Substitutions in a nanobody designed against a Streptomyces VOC domain-containing protein

The target was a VOC domain-containing protein from Streptomyces: MPHLDFYAHVATRGDVLGVGIGAQPADWEAALGTDFLDVEDRGLLRRDYGLVELSFQEDDGAWPCFGVSVQVHRLRQGTESSVPAALRGVYGAFKARPGFEGLATAIAERGCSVEAETDGNGTAGDMHRYRVPESGVTIFVCADEEDAQGQSGEIWRLSVPPTWWREAG

The starting nanobody, numbered sequentially along its chain, was: QVKLEESGGGLVQAGGSLRLSCAASGSIRYIYIMGWFRQAPGKEREFVADIDVLLGTTYYADSVKGRFTIYRDNYKNTVYLQMNSLKPEDTAVYYCNADDALTGDQYWGQGTQVTVSS

The predicted pose of the binder on its target:
């Protein structure tokens, strides 16, 4: 499988192995396993699987997920130590520095679009922000220092926002 | 709304140290990732370091690894960048950055100038 299939799935579907926004911590544990670090603070829970970080908020006795972050830049520190076994089992090997141009192509092949976004301060230097309108996923891209072009940079992070945020807006 | 206010910049000789601070205020309940970017004259803004203020996990650009340390205060609304062994190439405006985990929005401070003389 191409090393970009996971990111293209997240970018177009907004889930990880079929689990996404609204799912409980136990649902995520069933999908990704138990090799994580949790921290709870005042009704918020952050769960860290390395490549994948999750946010949950207490709501009437439940803990629905409200955010999924794919911290792609962490792969530079070790792909096998950063990638949950469940994801390696489905998607195979992960590259340390996956490229955005290939991801944008894979997103288009899945019938979705990628739109550049301007942040509130105008320029982010070599950190660029894109959105997939069909899923609401945000993609952060950082130019390779040797490349310095910014348009074909490396995938830094994907963020899956909560669905109720999009409905409110 | 989220507001980020940087401080701690200044002029320092090569080999010296500075500590930058960034205080977040406003609707910050869902601000988990905070960090620093920098922009030198005529160059694009580049990543320096970030931290998850709840988990404490950090990441550094290769150019600063071993010299810079990012950390948070006990209340998790202020992050610091301790910059040691400063070099002239560290001269830049340093911008605090924060991501809102709820909305996906990104916030930036106004910047603080760091100047390292040879």
């Amino acid at each position: 499988m191409p090393h970009l299939d996971f990111y293209a799935h997240v970018a177009t579907r907004g889930d990880v192995l079929g689990v996404g926004i609204g799912a409980q911590p136990a649902d995520w544990e069933a999908a990704l396993g138990t090799d994580f670090l949790d921290v709870e603070d005042r009704g918020l829970l952050r769960r860290d699987y390395g490549l994948v970080e999750l946010s949950f908020q207490e709501d009437d006795g439940a803990w629905p997920c409200f955010g999924v972050s794919v911290q792609v830049h962490r792969l530079r520190q070790g792909t096998e130590s950063s990638v949950p076994a469940a994801l390696r089992g489905v998607y195979g090997a992960f590259k340390a520095r996956p490229g955005f141009e290939g991801l944008a192509t894979a997103i288009a092949e899945r019938g979705c679009s990628v739109e550049a976004e301007t942040d509130g301060n105008g320029t982010a230097g070599d950190m660029h922000r894109y959105r997939v309108p069909e899923s609401g996923v945000t993609i952060f891209v950082c130019a390779d220092e040797e490349d310095a072009q910014g348009q074909s940079g490396e995938i830094w992070r994907l963020s899956v926002p909560p669905t109720w945020w999009r409905e409110a807006g | 709304q989220v507001k980020l206010e940087e401080s701690g910049g200044g002029l320092v000789q090569a080999g010296g140290s500075l500590r930058l601070s960034c205080a977040a205020s406003g609707s910050i309940r869902y601000i988990y990732i905070m960090g620093w970017f920098r922009q030198a004259p005529g160059k694009e803004r580049e990543f320096v370091a970030d931290i998850d203020v709840l988990l404490g996990t950090t990441y550094y650009a290769d150019s600063v690894k071993g010299r810079f340390t990012i950390y948070r205060d006990n209340y998790k609304n202020t992050v610091y960048l301790q910059m040691n062994s400063l070099k002239p190439e560290d001269t830049a405006v340093y911008y605090c950055n924060a991501d809102d985990a709820l909305t996906g929005d990104q916030y930036w401070g106004q910047g603080t100038q760091v100047t390292v003389s040879s």

All structures and effects on binding described here were computed, and none was measured in a laboratory.

The first variant introduced T103S and D105Y into CDR3 of the starting design, which served as the template. T103 had rested against target W165, while D105 had only grazed target R129. Predicted binding was essentially unchanged, and the template was retained. S103 still met W165, Y105 lay against R129, and binder L102 gained contact with target P162, but these additions apparently brought no net benefit.

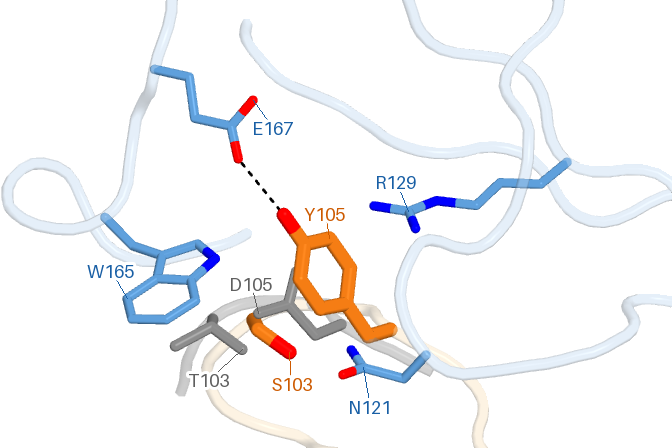
T103S and D105Y near target N121, R129, W165 and E167, with old side chains in gray, new ones in orange and target residues in blue. In every panel, a dashed line is a polar contact in that particular model; the text goes by what most predictions agree on, which may be fewer bonds.

Q106E placed a charge on a CDR3 residue that had contacted target F140. The variant was predicted to bind worse and was dropped. It could not be placed reliably on the target, so the cause remained uncertain, although a carboxylate may suit an aromatic neighbor less well than a neutral amide does.

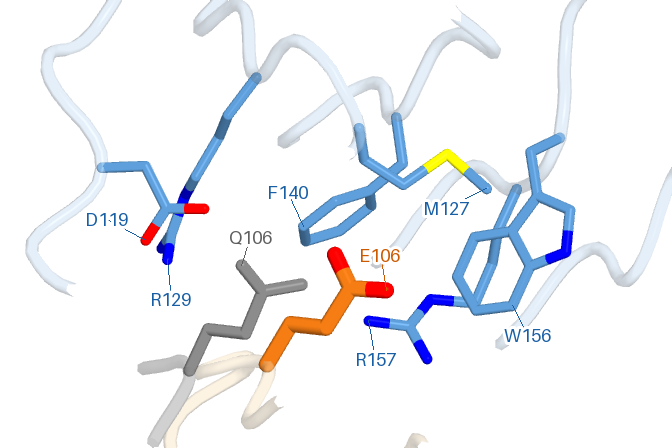
Q106E with target M127, R129, F140, W156 and R157.

L55R and Y59Q were combined in CDR2, where L55 had sat against target L37, V39 and D48, and Y59 against target H73 and Q77. The modelled interaction became much weaker, and neither substitution was kept. No dependable binding geometry emerged. Exchanging two largely hydrophobic side chains for polar ones plausibly cost packing, but their effects could not be separated.

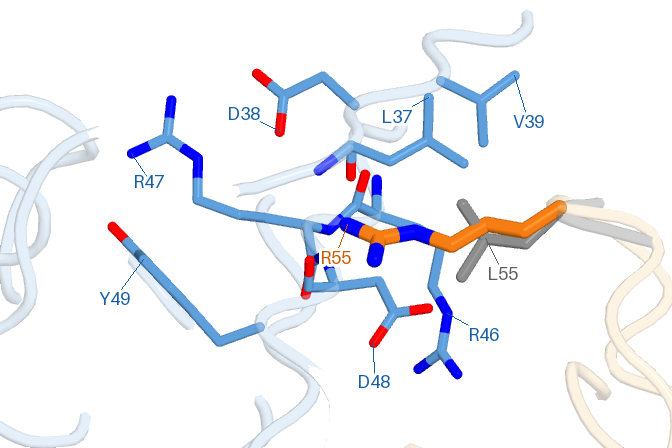
L55R laid onto the template's pose, near target L37, V39, R46 and D48.

The next variant paired R29H in CDR1 with T103R in CDR3. R29 had hydrogen-bonded to the backbone of target R42 and touched target L44, while T103 had contacted target W165. Predicted binding worsened, so the template stood. The placement was too uncertain to define new contacts. Histidine may have lacked the reach of arginine, or the long, charged side chain at 103 may have fitted poorly.

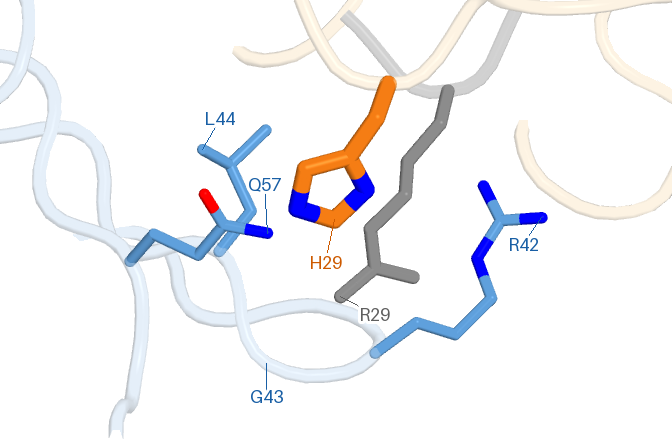
R29H with target R42, G43, L44 and Q57.

A101V and G104S enlarged two small CDR3 residues. A101 had made marginal contact with target S55, F66 and P162, and the backbone of G104 had hydrogen-bonded to target R129. This variant was predicted to bind better and became the template. V101 settled against F66, S104 kept the backbone bond, and binder L102 gained contact with P162. Fuller hydrophobic packing around F66 was a likely explanation, although neither substitution was tested alone.

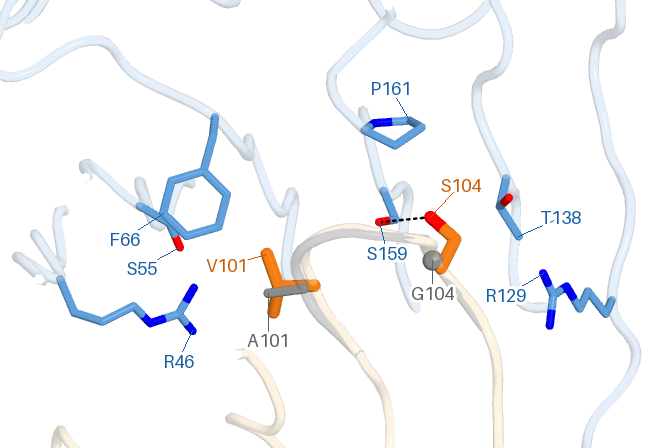
A101V and G104S with target S55, F66, R129, T138, S159 and P161.

Y32N replaced a CDR1 tyrosine that lay against target L44, R46 and F66 in this template. The modelled interaction grew stronger, and N32 was carried forward. The asparagine hydrogen-bonded to target E53 and S69. Elsewhere, binder R29 gained a hydrogen bond to target Q57 and binder V101 contacted target S55, while binder L102 lost contact with target W165. A compact amide probably matched this polar stretch of the target's strands better than a bulky ring did.

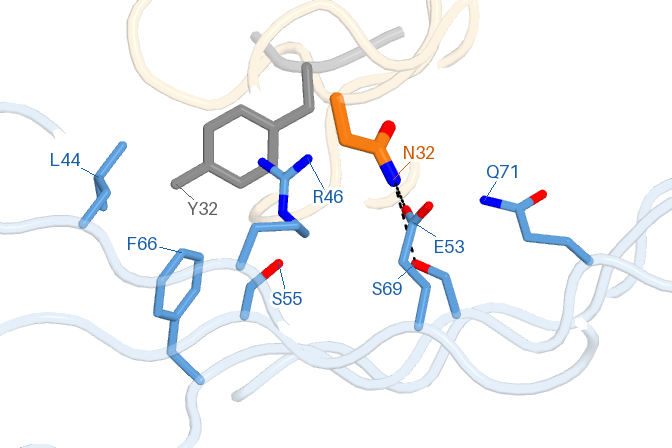
Y32N with target L44, R46, E53, F66 and S69.

I31D altered the neighboring CDR1 residue, which had only brushed target R46. The variant was predicted to bind much worse and was discarded. It yielded no trustworthy complex, and the sparse original contact did not explain so large an effect. The isoleucine may have supported the shape of the loop.

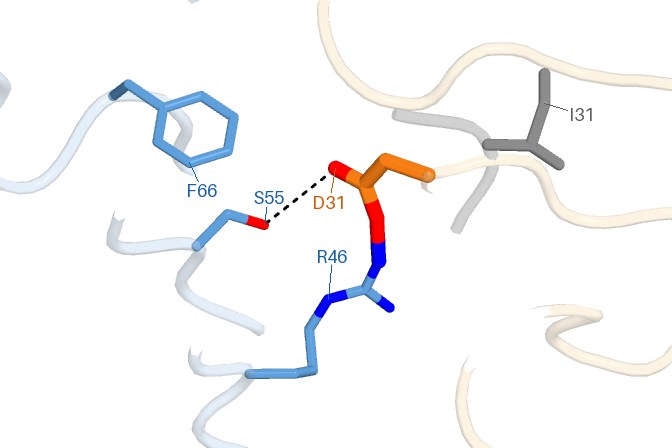
I31D with target R46, S55 and F66.

I33R in CDR1 was then tried together with Q106E. I33 had lightly touched target E53, Q71 and R74, and Q106 had rested on target F140. The modelled interaction weakened sharply, and the template was left as it was. R33 formed a salt bridge with E53, and E106 formed one with target R157 while staying against F140. However, R33 lay near the positive R74, binder D52 came close to the negative target D48, and binder R29 lost its bond to target Q57. Repulsion may have outweighed the new pairings, and Q106E, already unfavorable alone, may have contributed.

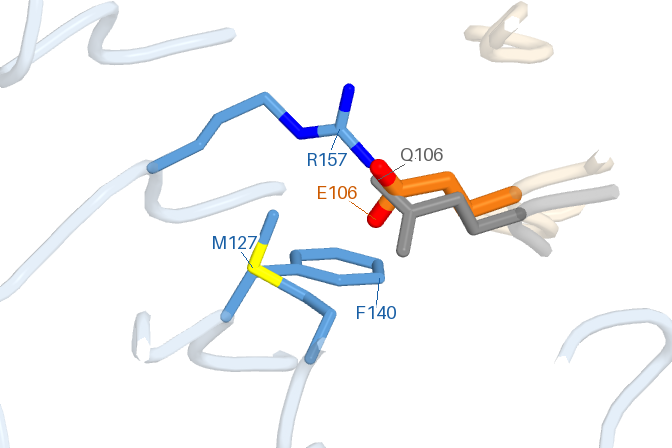
Q106E with target M127, F140 and R157.

D99G removed a CDR3 side chain that had lain against target R157 and formed a salt bridge with it. Predicted binding became much worse, so D99 was retained. The glycine made no persistent contact with the target. Loss of the charge pair was the simplest explanation, perhaps compounded by a more flexible loop.

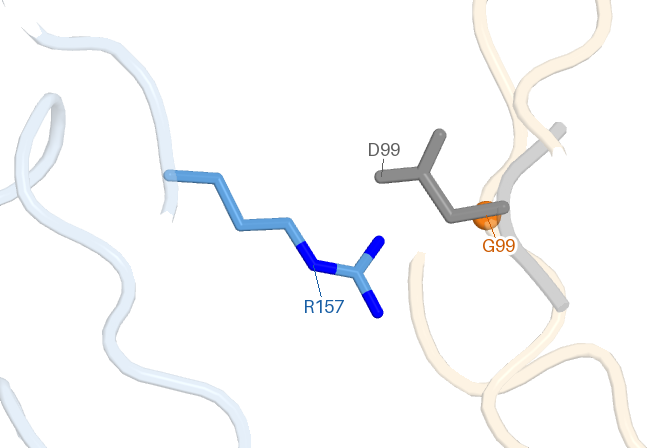
D99G with target R157.

D50N in CDR2 and D105M in CDR3 each removed a negative charge. In the template, D50 had hydrogen-bonded to target H73, and D105 had formed a salt bridge with target R129. The variant was predicted to bind better and was adopted as the template. N50 preserved the bond to H73, whereas M105 gave up the salt bridge and only skimmed target R157. These contacts did not account for the gain. Neutral side chains might have been less costly to withdraw from water, but neither substitution could be credited individually.

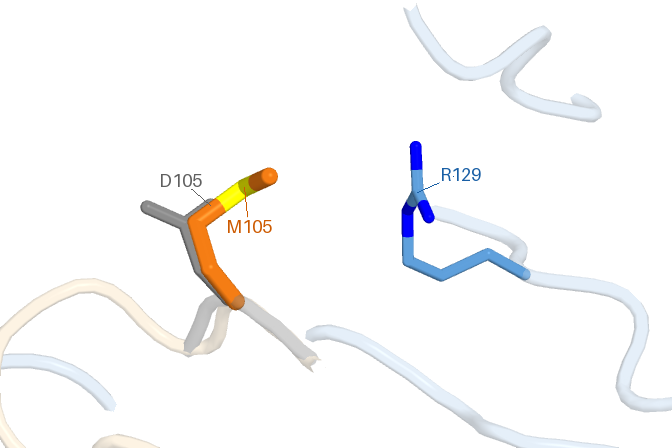
D105M with target R129.

Y30H and D52H introduced histidines into CDR1 and CDR2. Y30 had hydrogen-bonded to target Q57 and leaned on both it and target F66. D52 had formed a salt bridge with target R46, close to the like charge of target E53. The modelled interaction got weaker, and the pair was set aside. The nanobody took up a different pose, with H30 grazing target V90 and H52 touching target G18 and bonding to the backbone of target L17. The shift suggested that one or both original residues helped to fix its position.

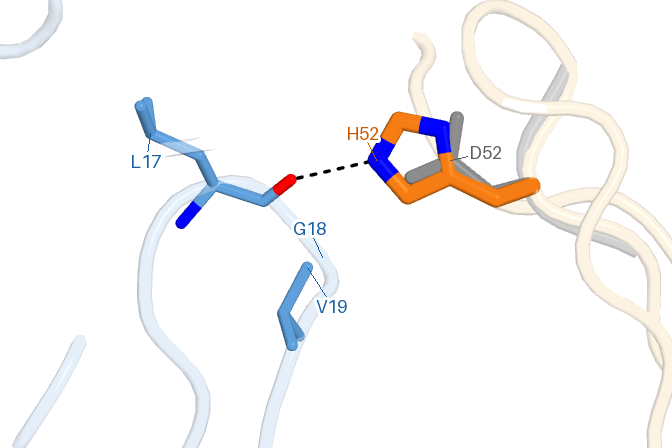
D52H near target L17, G18 and V19, with the template laid onto the variant's pose.

L54P and L55Y changed adjacent CDR2 leucines. L54 had contacted target V39, L44 and R46, and L55 had covered target L37, D38, V39, R46 and D48. The variant was predicted to bind worse, and both leucines stayed. P54 retained V39 and R46, while Y55 contacted V39, R46 and D48 and hydrogen-bonded to the target backbone at R46, R47 and D48. Binder R29 gained a backbone hydrogen bond to R46, but binder D52 exchanged its salt bridge with R46 for one with target R74. The added polar bonds apparently did not offset this rearrangement and the lost packing against L37 and L44.

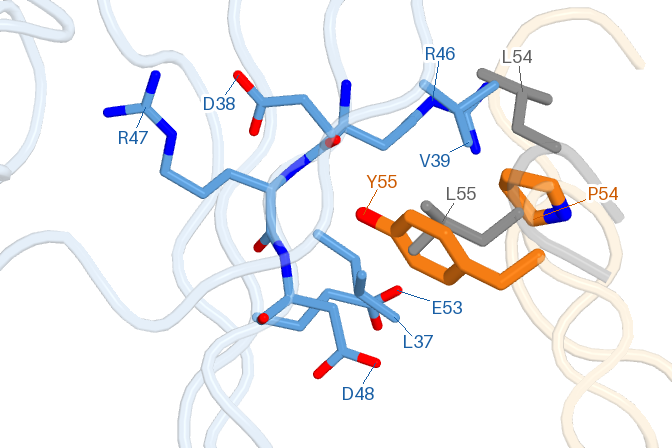
L54P and L55Y with target L37, D38, V39, R46, R47 and D48.

D99E lengthened the acidic side chain paired with target R157 by one methylene group. The modelled interaction weakened, and aspartate was kept. E99 maintained the contact and salt bridge with R157 and added a hydrogen bond to target W156, so the contacts left the decline unexplained. The longer side chain may have been harder to hold in place.

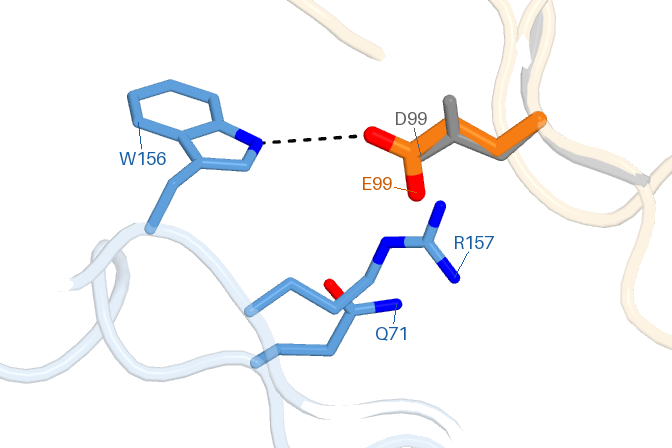
D99E with target Q71, W156 and R157.

L55V and Y59A shortened two CDR2 side chains. L55 had spanned target L37, D38, V39, R46 and D48, while Y59 now lay against target R74 and Q77. This variant was predicted to bind much worse and was not pursued. Its position on the target was poorly defined. The smaller residues probably left one or both patches uncovered.

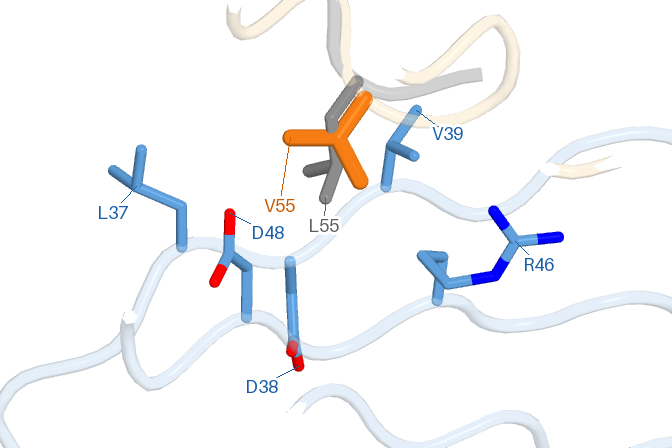
L55V laid onto the template's pose, near target L37, D38, V39, R46 and D48.

L55Y was also combined with S104R in CDR3. L55 had occupied the same patch around target V39, and S104 by then made only glancing contact with target T138, F140, S159 and P161. The modelled interaction became far weaker, and the template was unchanged. No reliable arrangement of the complex was obtained. Arginine may have been too large or too positive for position 104, adding to any cost of replacing L55.

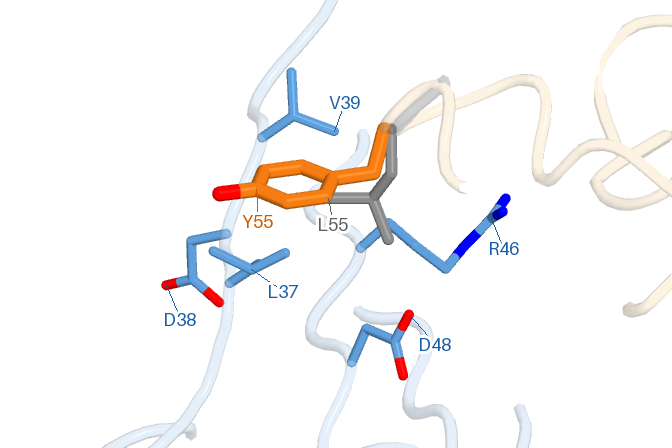
L55Y laid onto the template's pose, near target L37, D38, V39, R46 and D48.

The best design carried Y32N, D50N, A101V, G104S and D105M. It was predicted to bind much better than the starting nanobody, with moderate confidence in the modelled interface. Its sequence was: QVKLEESGGGLVQAGGSLRLSCAASGSIRYINIMGWFRQAPGKEREFVANIDVLLGTTYYADSVKGRFTIYRDNYKNTVYLQMNSLKPEDTAVYYCNADDVLTSMQYWGQGTQVTVSS

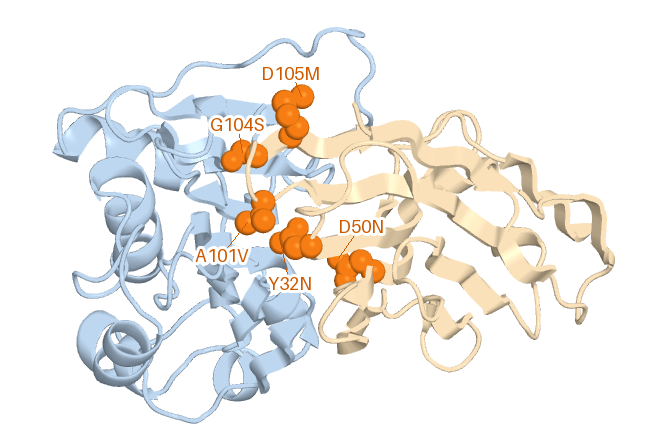
The final complex, with the target in pale blue, the nanobody in pale orange and side chains that differ from the start as orange spheres.

Overall, the predictions favored a binder that combined hydrophobic packing with short polar side chains. Single substitutions gave the clearest support for aspartate at 99 opposite target R157, asparagine at 32 near target E53, neutral glutamine at 106 beside target F140, and isoleucine at 31. Paired substitutions pointed less directly to leucines at 54 and 55 over the patch around target V39, valine at 101 and tyrosine at 30 against target F66, tyrosine at 59 against target R74 and Q77, aspartate at 52 opposite target R46, and neutral residues at 50 and 105. Binder L102 against target F66, P162 and W165, and framework F37 and F47 against target W156, also lined the interface but were never varied. The predictions disfavored variants that added charge at binder positions 31, 33, 103, 104 or 106, replaced L55, or changed the length of D99, even where new hydrogen bonds or salt bridges appeared.